# Mutating a nanobody against an FMN reductase

The starting nanobody was modelled against a helix and a neighbouring strand of the NADPH-dependent FMN reductase from Aneurinibacillus. Every structure and outcome here was computed, with no binding experiment behind it.

Target sequence: MADIISISGGISPSSRTSSVVRYLNTLIGHQGLHTVSFTVRDIPAEDLVYGRFDSPVVHNISTLIEEASGVIIATPVYKAAYAGGLKALLDLLSRDALANKVVLPLAVGGTLSHLLSIDYALKPVLSALGARYILGGVYLLDSSIEVVSDGTIRVDEENNQRLKRSLHEFITVIKQNQEVPVRT

Starting nanobody: EVQLQASGGGFVQPGGSLRLSCAASGSIYSILIVGWFRQAPGKEREFVSAILWGFSDASYYADSVKGRFTISRDNSKNTVYLQMNSLRAEDTATYYCAPIKRLRNLNEAAYWGQGTQVTVSS

Structure prediction before any mutation:
């Protein structure tokens, strides 16, 4: 059972966004939770480009999201917004795909001028997918992230604490939701 | 429609090893999870191991095989492998690979194909 689904809009095999997600997945695993991760690269390009609502790969992603308690949505910032490939995937999900999920947005951008891309570009789309519990998220400068040879990341202590605080909040809510007593 | 073909069974002594293969063909993008199951004579079919298809390294094991069996995937060959080490007599069974539709129900295969026989005896 996957407790958390992580989706990366990174289009490169060496994406910094995807490397940050892998780092978060390691921290989540230390908390005894299971994560399954996707990138937009895992979806046949024609399914995204031609808007194939009956894509079997997208259907499988929807099934995993339905079973999860939390979703991480991570994206590089392109053109002051999220990645177009991420939007193409999100457009193929049902209108309630993120209903009853705790959602953690994450953005990696080249400039602090795009700090609000999470709030003003990404979150409205997440809300349209039924998300009602969306955390504030984390914006990281691309230049603040070093990807080391084993695929892990190094960030300065301030950004690492921001990541850990956001993730701790995310995990706490997920664990609380999993422990809610059944009402009779 | 997807087709999953199990192969690689055989005879082996206790403590030995075998590697099973599950080759996928057809509508491979419709596969979410590939599972290994086994059925010994006179017993019910049981879950052995599962792996997500095309996604990260998420894999799952029955308690009876944890630490002895390893499931893996080679996407370039559309094939899932089950490496079985430290084999015991109770591992003797026909092994099947099958698609699984949901992580919550790893014991529910969508359909069954032909299996491959594994016999562990002195």
């Amino acid at each position: 059972m996957a407790d958390i689904i992580s989706i990366s809009g990174g289009i490169s095999p060496s994406s910094r966004t995807s490397s940050v997600v892998r780092y978060l997945n390691t921290l989540i695993g230390h908390q005894g939770l299971h994560t399954v991760s996707f990138t937009v690269r895992d979806i046949p390009a024609e399914d995204l480009v031609y808007g194939r609502f009956d894509s079997p790969v997208v259907h499988n992603i929807s099934t995993l999201i339905e079973e999860a308690s939390g979703v991480i949505i991570a994206t590089p910032v392109y053109k002051a917004a999220y990645a177009g490939g991420l939007k193409a995937l999100l457009d193929l999900l049902s209108r309630d795909a993120l209903a009853n999920k705790v959602v953690l947005p994450l953005a990696v951008g080249g400039t602090l001028s795009h700090l609000l891309s999470i709030d003003y570009a990404l979150k409205p789309v997440l809300s349209a997918l039924g998300a009602r519990y969306i955390l504030g998220g984390v914006y990281l400068l691309d230049s603040s992230i070093e990807v080391v040879s084993d695929g892990t990341i190094r960030v300065d202590e301030e950004n690492n604490q921001r990541l850990k605080r956001s993730l701790h909040e995310f995990i706490t809510v997920i664990k609380q939701n999993q422990e809610v007593p059944v009402r009779t | 429609e997807v087709q999953l073909q199990a192969s690689g069974g055989g005879f082996v002594q206790p403590g030995g090893s075998l590697r099973l293969s599950c080759a996928a063909s057809g509508s491979i993008y419709s596969i979410l999870i590939v599972g290994w199951f086994r059925q010994a004579p006179g017993k019910e079919r049981e879950f052995v191991s599962a792996i997500l298809w095309g996604f990260s390294d998420a894999s799952y094991y029955a308690d009876s095989v944890k630490g002895r069996f390893t499931i893996s995937r080679d996407n370039s060959k559309n094939t899932v492998y089950l490496q079985m080490n430290s084999l015991r007599a109770e591992d003797t069974a026909t092994y099947y690979c099958a698609p699984i539709k949901r992580l919550r129900n790893l014991n529910e295969a969508a359909y069954w194909g032909q299996g491959t026989q594994v016999t562990v005896s002195s």

Residues are numbered sequentially along each chain, without an antibody numbering scheme. In the binder's CDR1, Tyr29 rested on target Pro44 and Val57, the Ile31 backbone hydrogen-bonded to target Asn60, and Leu32 lay against target Asn60, Thr63 and Leu64. In CDR2, Leu52 met target Val36, while Phe55 covered target Phe38, Ile61 and Leu64.

In CDR3, Arg102 formed salt bridges with target Glu66 and Glu67. Leu103 contacted target Leu64 and made a backbone hydrogen bond to Glu67, which Arg104 also leaned on.

All mutations were in the binder. Each variant was made from, and compared with, the best design up to that point, called the parent sequence.

## Tyr29→Met

With Tyr29→Met, predicted recognition of the target deteriorated sharply. The tyrosine had lain on target Pro44 and Val57, whereas the variant had no dependable placement. Methionine is also hydrophobic, so shape or flexibility may have mattered.

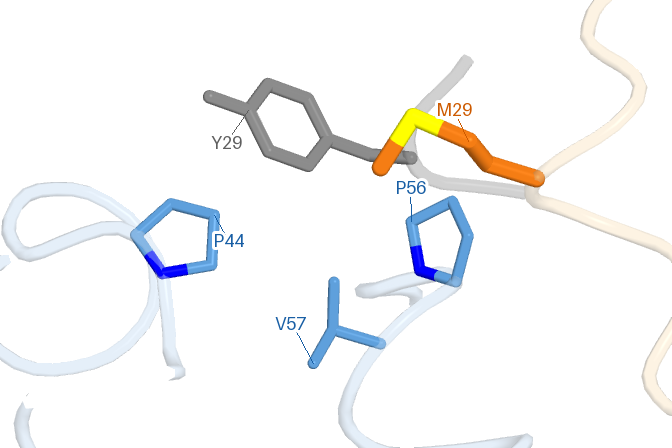
Tyr29→Met near target Pro44, Pro56 and Val57, with the old side chain gray, the new one orange and target residues blue. Only one of the repeated predictions is pictured each time, with dashes for its possible hydrogen bonds; the description keeps to bonds found in a majority of the models.

## Tyr29→Ala/Gly54→Arg/Ser56→Leu/Leu103→Lys

When it came to Tyr29→Ala/Gly54→Arg/Ser56→Leu/Leu103→Lys, modelled binding got much worse. Alanine removed the ring over target Pro44 and Val57, and lysine put a charge where leucine had met target Leu64. Binder Gly54 and Ser56 had only grazed the target. No credible complex emerged, and the four effects could not be separated.

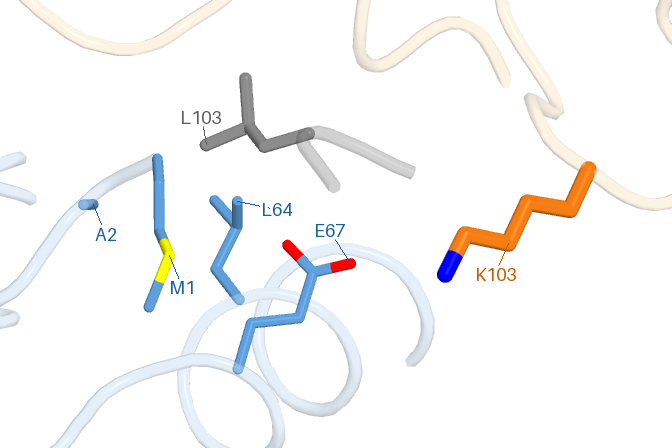
Leu103→Lys near target Leu64 and Glu67, overlaid on the parent's pose.

## Ser30→Asn/Ile31→Ser/Phe55→Trp/Arg102→Lys

Within the binder, Ser30→Asn/Ile31→Ser/Phe55→Trp/Arg102→Lys greatly decreased predicted affinity, leaving its position uncertain. Tryptophan may have been too large for the patch at target Phe38, Ile61 and Leu64. Alternatively, lysine may have bridged target Glu66 and Glu67 less well than arginine's broad guanidinium group, or the CDR1 mutations may have disturbed the bond to target Asn60.

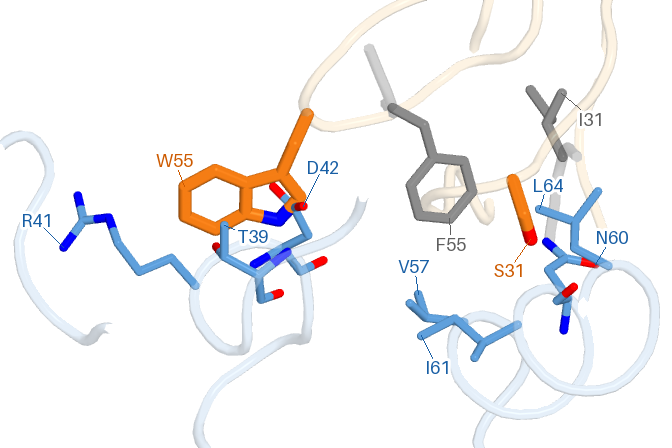
Phe55→Trp and Ile31→Ser near target Val57, Asn60, Ile61 and Leu64, overlaid on the parent's pose.

## Tyr29→Asn/Ser30→Tyr/Ile31→Val/Lys101→Leu

The computed effect of Tyr29→Asn/Ser30→Tyr/Ile31→Val/Lys101→Leu was a large drop in target engagement. Polar asparagine plausibly suited target Pro44 and Val57 poorly, but its two neighbours near target Asn60 changed too, as did a lysine that had brushed target Thr63. Without a reliable model, the cause stayed open.

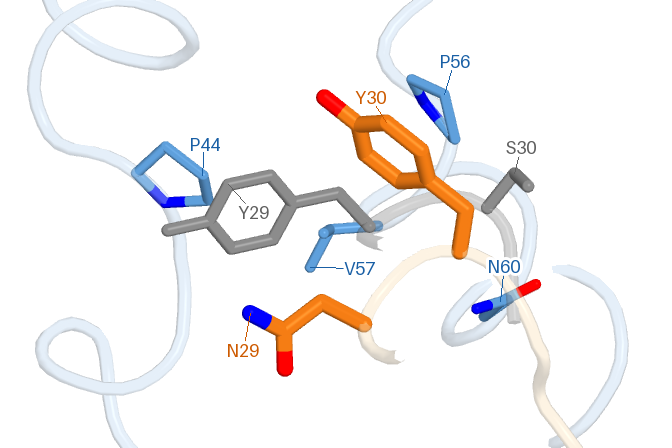
Tyr29→Asn and Ser30→Tyr near target Pro44, Pro56, Val57 and Asn60.

## Leu103→Ala

Once Leu103→Ala was made, predicted recognition fell steeply, and the binder had no convincing placement. Alanine could in principle keep the backbone bond to target Glu67, but offers little surface to target Leu64. This suggested that the leucine side chain itself mattered.

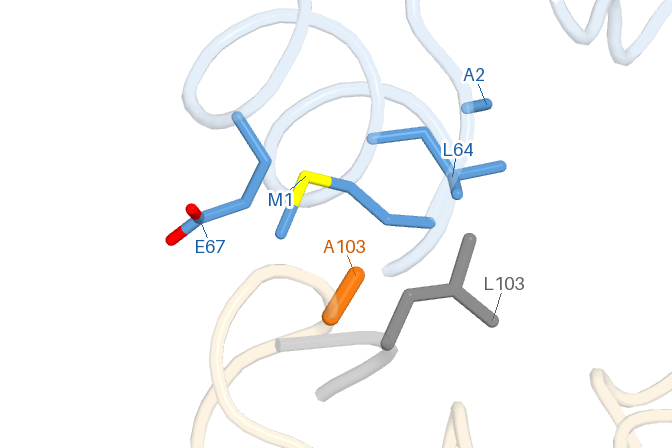
Leu103→Ala near target Leu64 and Glu67.

## Gly54→Arg

As for Gly54→Arg, modelled binding got better. Glycine had scarcely reached target Asp42. Arginine hydrogen-bonded to that residue's backbone and lay against target Val57, apparently using both its polar tip and its hydrocarbon stem.

This variant became the parent sequence. The same mutation had appeared in a much poorer four-mutation variant, showing how companions can hide a useful change.

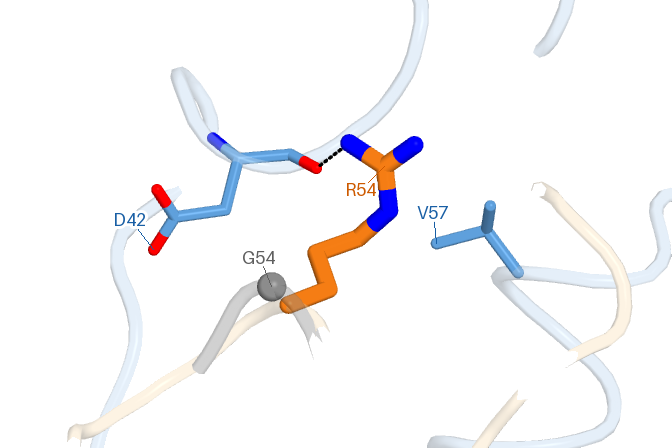
Gly54→Arg beside target Asp42 and Val57.

## Leu32→Thr

The Leu32→Thr change greatly lowered the binder's predicted affinity. Leucine had rested on target Asn60 and Leu64, and no trustworthy complex formed without it. Shorter, more polar threonine probably could not cover that stretch of helix.

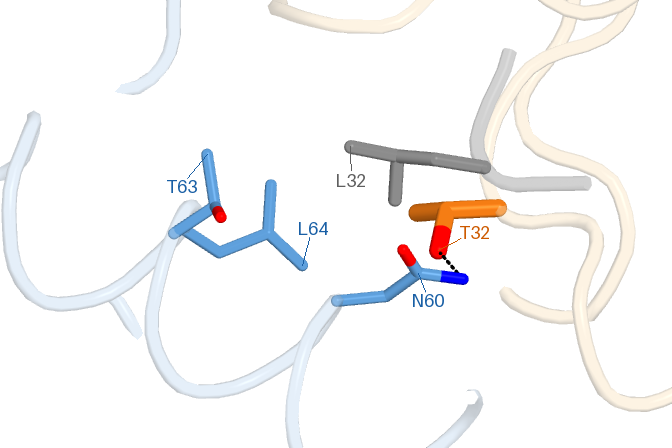
Leu32→Thr near target Asn60, Thr63 and Leu64.

## Ser30→Lys/Leu32→Ile/Leu52→Ile/Arg54→Leu

Under Ser30→Lys/Leu32→Ile/Leu52→Ile/Arg54→Leu, computed engagement was much reduced, with no clear binding position. Leucine could not supply arginine's hydrogen bond to target Asp42, and the isoleucines shifted side-chain branching beside target Leu64 and Val36. Binder Ser30, whose backbone by now bonded to target Asn60, changed as well, so no single cause stood out.

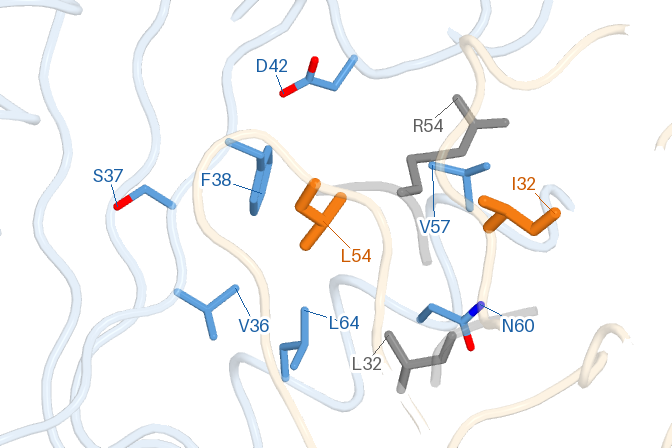
Arg54→Leu and Leu32→Ile near target Val36, Asp42, Val57, Asn60 and Leu64.

## Tyr29→Leu/Ile33→Val/Arg104→Lys/Asn107→Gly

With Tyr29→Leu/Ile33→Val/Arg104→Lys/Asn107→Gly, predicted recognition improved. Leu29 kept the contact with target Val57 but gave up Pro44. Lys104 still leaned on target Glu67, with a backbone hydrogen bond in place of arginine's salt bridge. Binder positions 33 and 107 made no steady contact before or after.

Elsewhere, binder Ser56 gained a hydrogen bond to the backbone of target Ser37, while Arg102 lost its contact with target Thr63. The gain could not be assigned to one mutation, and all four passed into the new parent sequence.

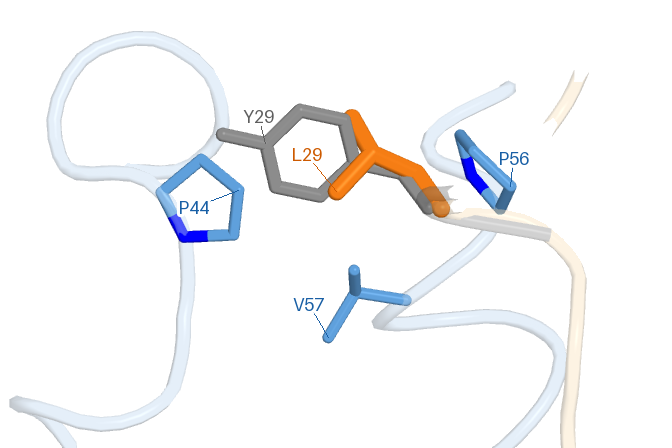
Tyr29→Leu near target Pro44, Pro56 and Val57.

## Ile31→Phe/Leu52→Phe/Arg54→Lys/Lys101→Arg

When it came to Ile31→Phe/Leu52→Phe/Arg54→Lys/Lys101→Arg, modelled binding got far worse, and the placement became unreliable. The new rings may have crowded target Asn60 and Val36. Lys54 kept the positive charge but perhaps not the geometry for bonding to target Asp42. Neither idea was tested alone.

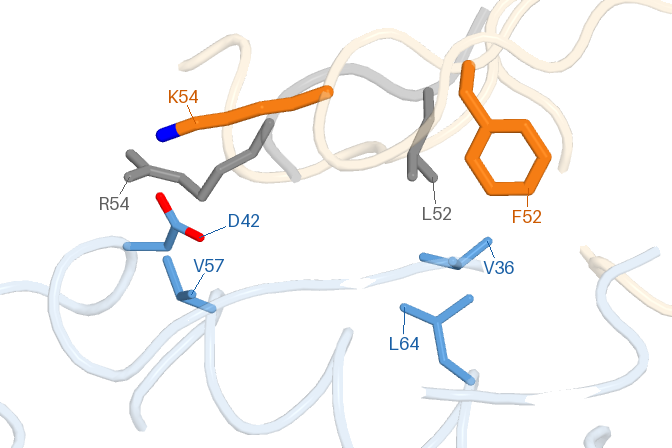
Arg54→Lys and Leu52→Phe near target Val36, Asp42, Val57 and Leu64.

## Val33→Ile/Arg54→Gly/Ala58→Lys/Lys104→Arg

Within the binder, Val33→Ile/Arg54→Gly/Ala58→Lys/Lys104→Arg sharply decreased predicted affinity, and no dependable complex remained. Glycine removed the side chain that had reached target Asp42 and Val57. Yet the starting design had docked with Ile33, Gly54 and Arg104, so the new Lys58 or the altered context may also have contributed.

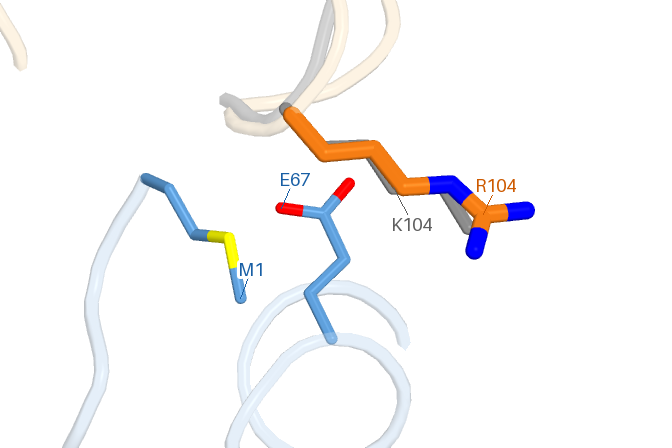
Lys104→Arg near target Met1 and Glu67, overlaid on the parent's pose.

## Ile31→Lys

The computed effect of Ile31→Lys was a severe loss of engagement, with no credible placement. Isoleucine had bonded to target Asn60 through its backbone, which lysine shares, so that contact did not explain the result. The branched hydrophobic side chain may have helped shape CDR1.

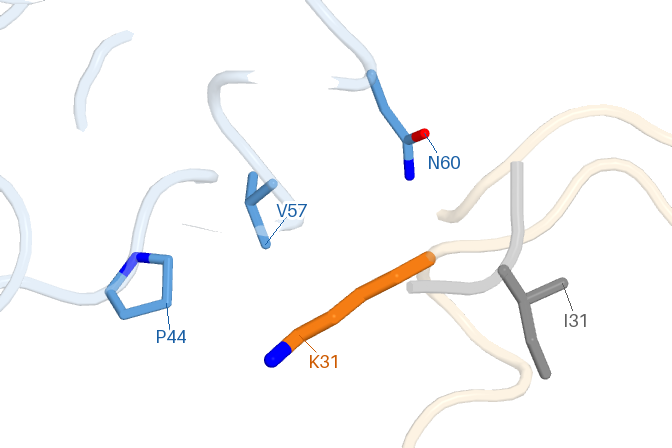
Ile31→Lys near target Pro44, Val57 and Asn60, overlaid on the parent's pose.

## Leu29→Tyr/Val33→Ile/Arg54→Leu/Lys104→Arg

Once Leu29→Tyr/Val33→Ile/Arg54→Leu/Lys104→Arg was introduced, predicted recognition deteriorated. Tyr29 regained target Pro44, and Arg104 traded the backbone bond to target Glu67 for a salt bridge. However, Leu54 made no steady contact, and binder Ser56 lost both hydrogen bonds to target Ser37. The losses along CDR2 plausibly outweighed the restored contacts.

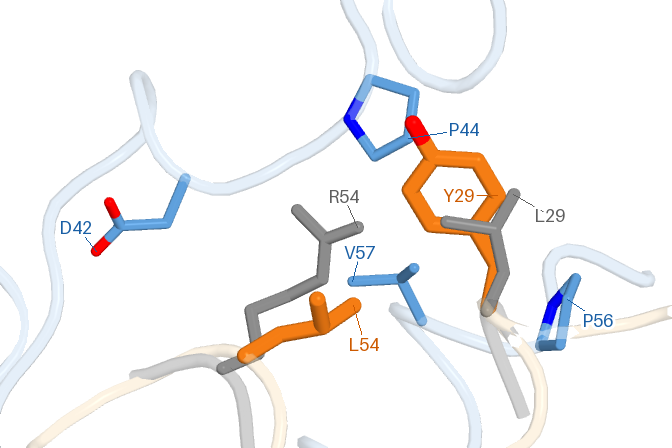
Leu29→Tyr and Arg54→Leu near target Asp42, Pro44, Pro56 and Val57.

## Ile28→Val

As for Ile28→Val, modelled binding stayed about where it was. Neither side chain made steady contact with the target, so trimming one carbon presumably cost little. The parent sequence was kept.

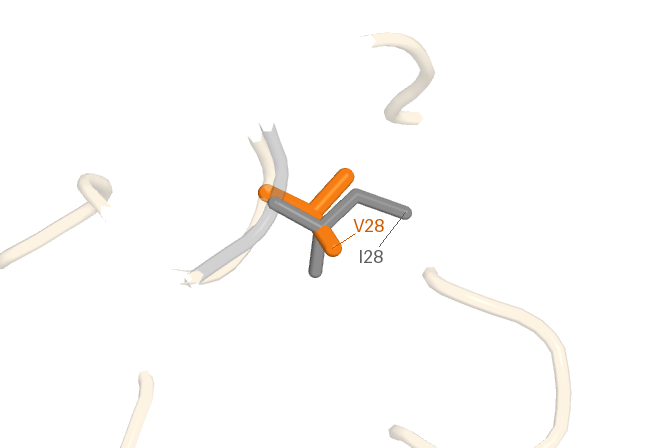
Ile28→Val, with no target residue close enough to be drawn.

## Ala58→Glu

The Ala58→Glu change left predicted affinity essentially unaltered. Glutamate reached target Thr35, which alanine had not, and binder Ser56 settled against target Ser37. Extra contact at this edge brought no clear benefit, and the mutation was not carried forward.

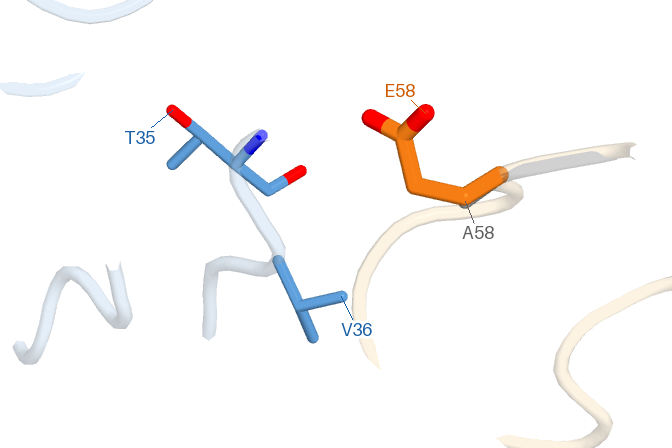
Ala58→Glu beside target Thr35 and Val36.

## Ser30→Leu

Under Ser30→Leu, computed engagement was reduced. Position 30 lost its backbone hydrogen bond to target Asn60 and instead rested on target Pro56. Binder Leu29 also reached Pro56, and Ser56 lay against target Ser37. The larger side chain may have shifted the loop, sacrificing a bond that the added contacts did not repay.

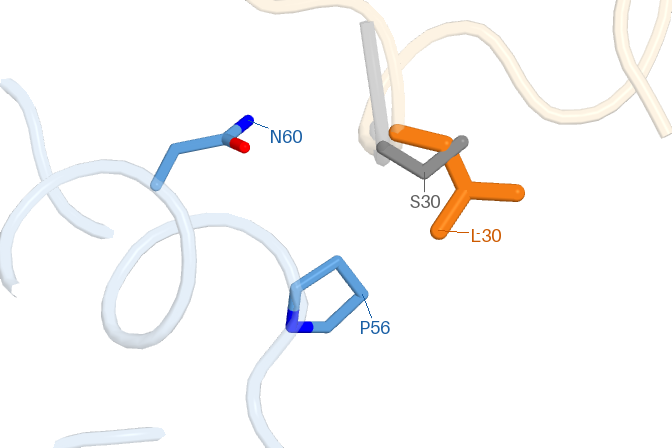
Ser30→Leu beside target Pro56 and Asn60.

## Ser30→Tyr/Ile31→Met/Leu32→Lys/Leu52→Phe

With Ser30→Tyr/Ile31→Met/Leu32→Lys/Leu52→Phe, predicted recognition deteriorated greatly, leaving no reliable model of the complex. All three CDR1 residues that met target Asn60 changed, as did the leucine on target Val36. A charge beside target Leu64 was one plausible problem, consistent with the result for Leu32→Thr.

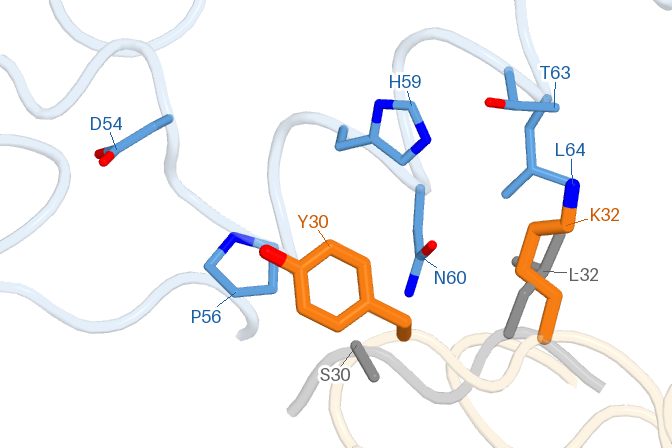
Leu32→Lys and Ser30→Tyr near target Pro56, Asn60, Thr63 and Leu64.

## Leu29→Asn/Arg54→Ala/Phe55→Leu/Ser56→Tyr

When it came to Leu29→Asn/Arg54→Ala/Phe55→Leu/Ser56→Tyr, modelled binding got much worse, with no convincing placement. Binder residues 29, 54 and 55 had all contacted target Val57, and each became smaller or more polar. Tyrosine also replaced the serine bonded to target Ser37. Any of these could have contributed.

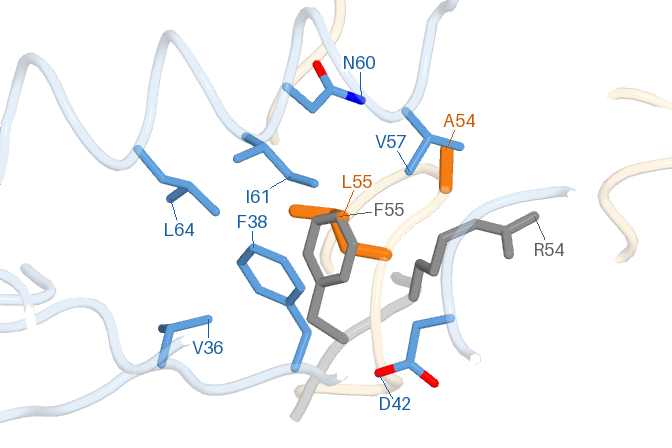
Phe55→Leu and Arg54→Ala near target Phe38, Asp42, Val57, Ile61 and Leu64.

## The final design

The best design carried Tyr29→Leu/Ile33→Val/Gly54→Arg/Arg104→Lys/Asn107→Gly. It was predicted to bind far better than the starting nanobody, with a confidently modelled interface.

Final nanobody: EVQLQASGGGFVQPGGSLRLSCAASGSILSILVVGWFRQAPGKEREFVSAILWRFSDASYYADSVKGRFTISRDNSKNTVYLQMNSLRAEDTATYYCAPIKRLKNLGEAAYWGQGTQVTVSS

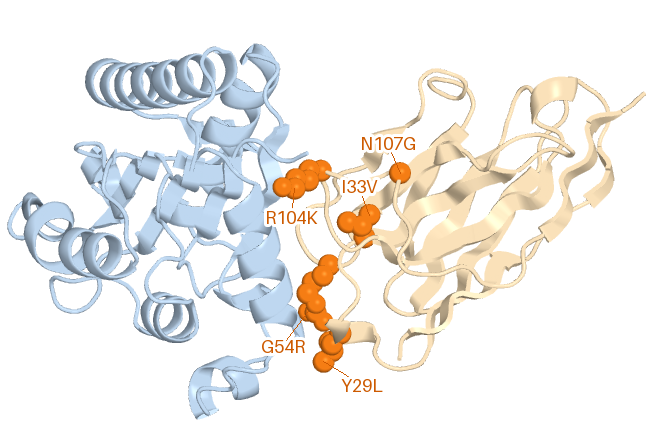
The final complex, with the target pale blue, the binder pale orange and side chains that differ from the start as orange spheres.

## What this target wants from a binder

The predictions favored a hydrophobic centre over target Phe38, Val57, Ile61 and Leu64, supplied chiefly by binder Leu32, Phe55 and Leu103, with Leu52 on target Val36. Single mutations supported both Leu32 and Leu103, while Leu52 and Phe55 were changed only in combinations. At binder position 29, leucine or tyrosine could cover target Val57, but methionine fared badly despite being hydrophobic.

Around that centre, the models favored well-placed hydrogen bonds. Binder Arg54, reaching the backbone of target Asp42, was the only gain traced to one mutation. Small Ser30 and branched Ile31 bonded through their backbones to target Asn60, and Ser56 paired with the target strand at Ser37. At target Glu66 and Glu67, the best design used Arg102 for salt bridges and Lys104 for packing and a backbone bond.

The predictions argued against shortening binder Leu32 or Leu103, putting a charge at 31, adding bulk at 30 or giving up Arg54. Modest changes at binder positions 28 and 58 were tolerated, but offered no predicted gain.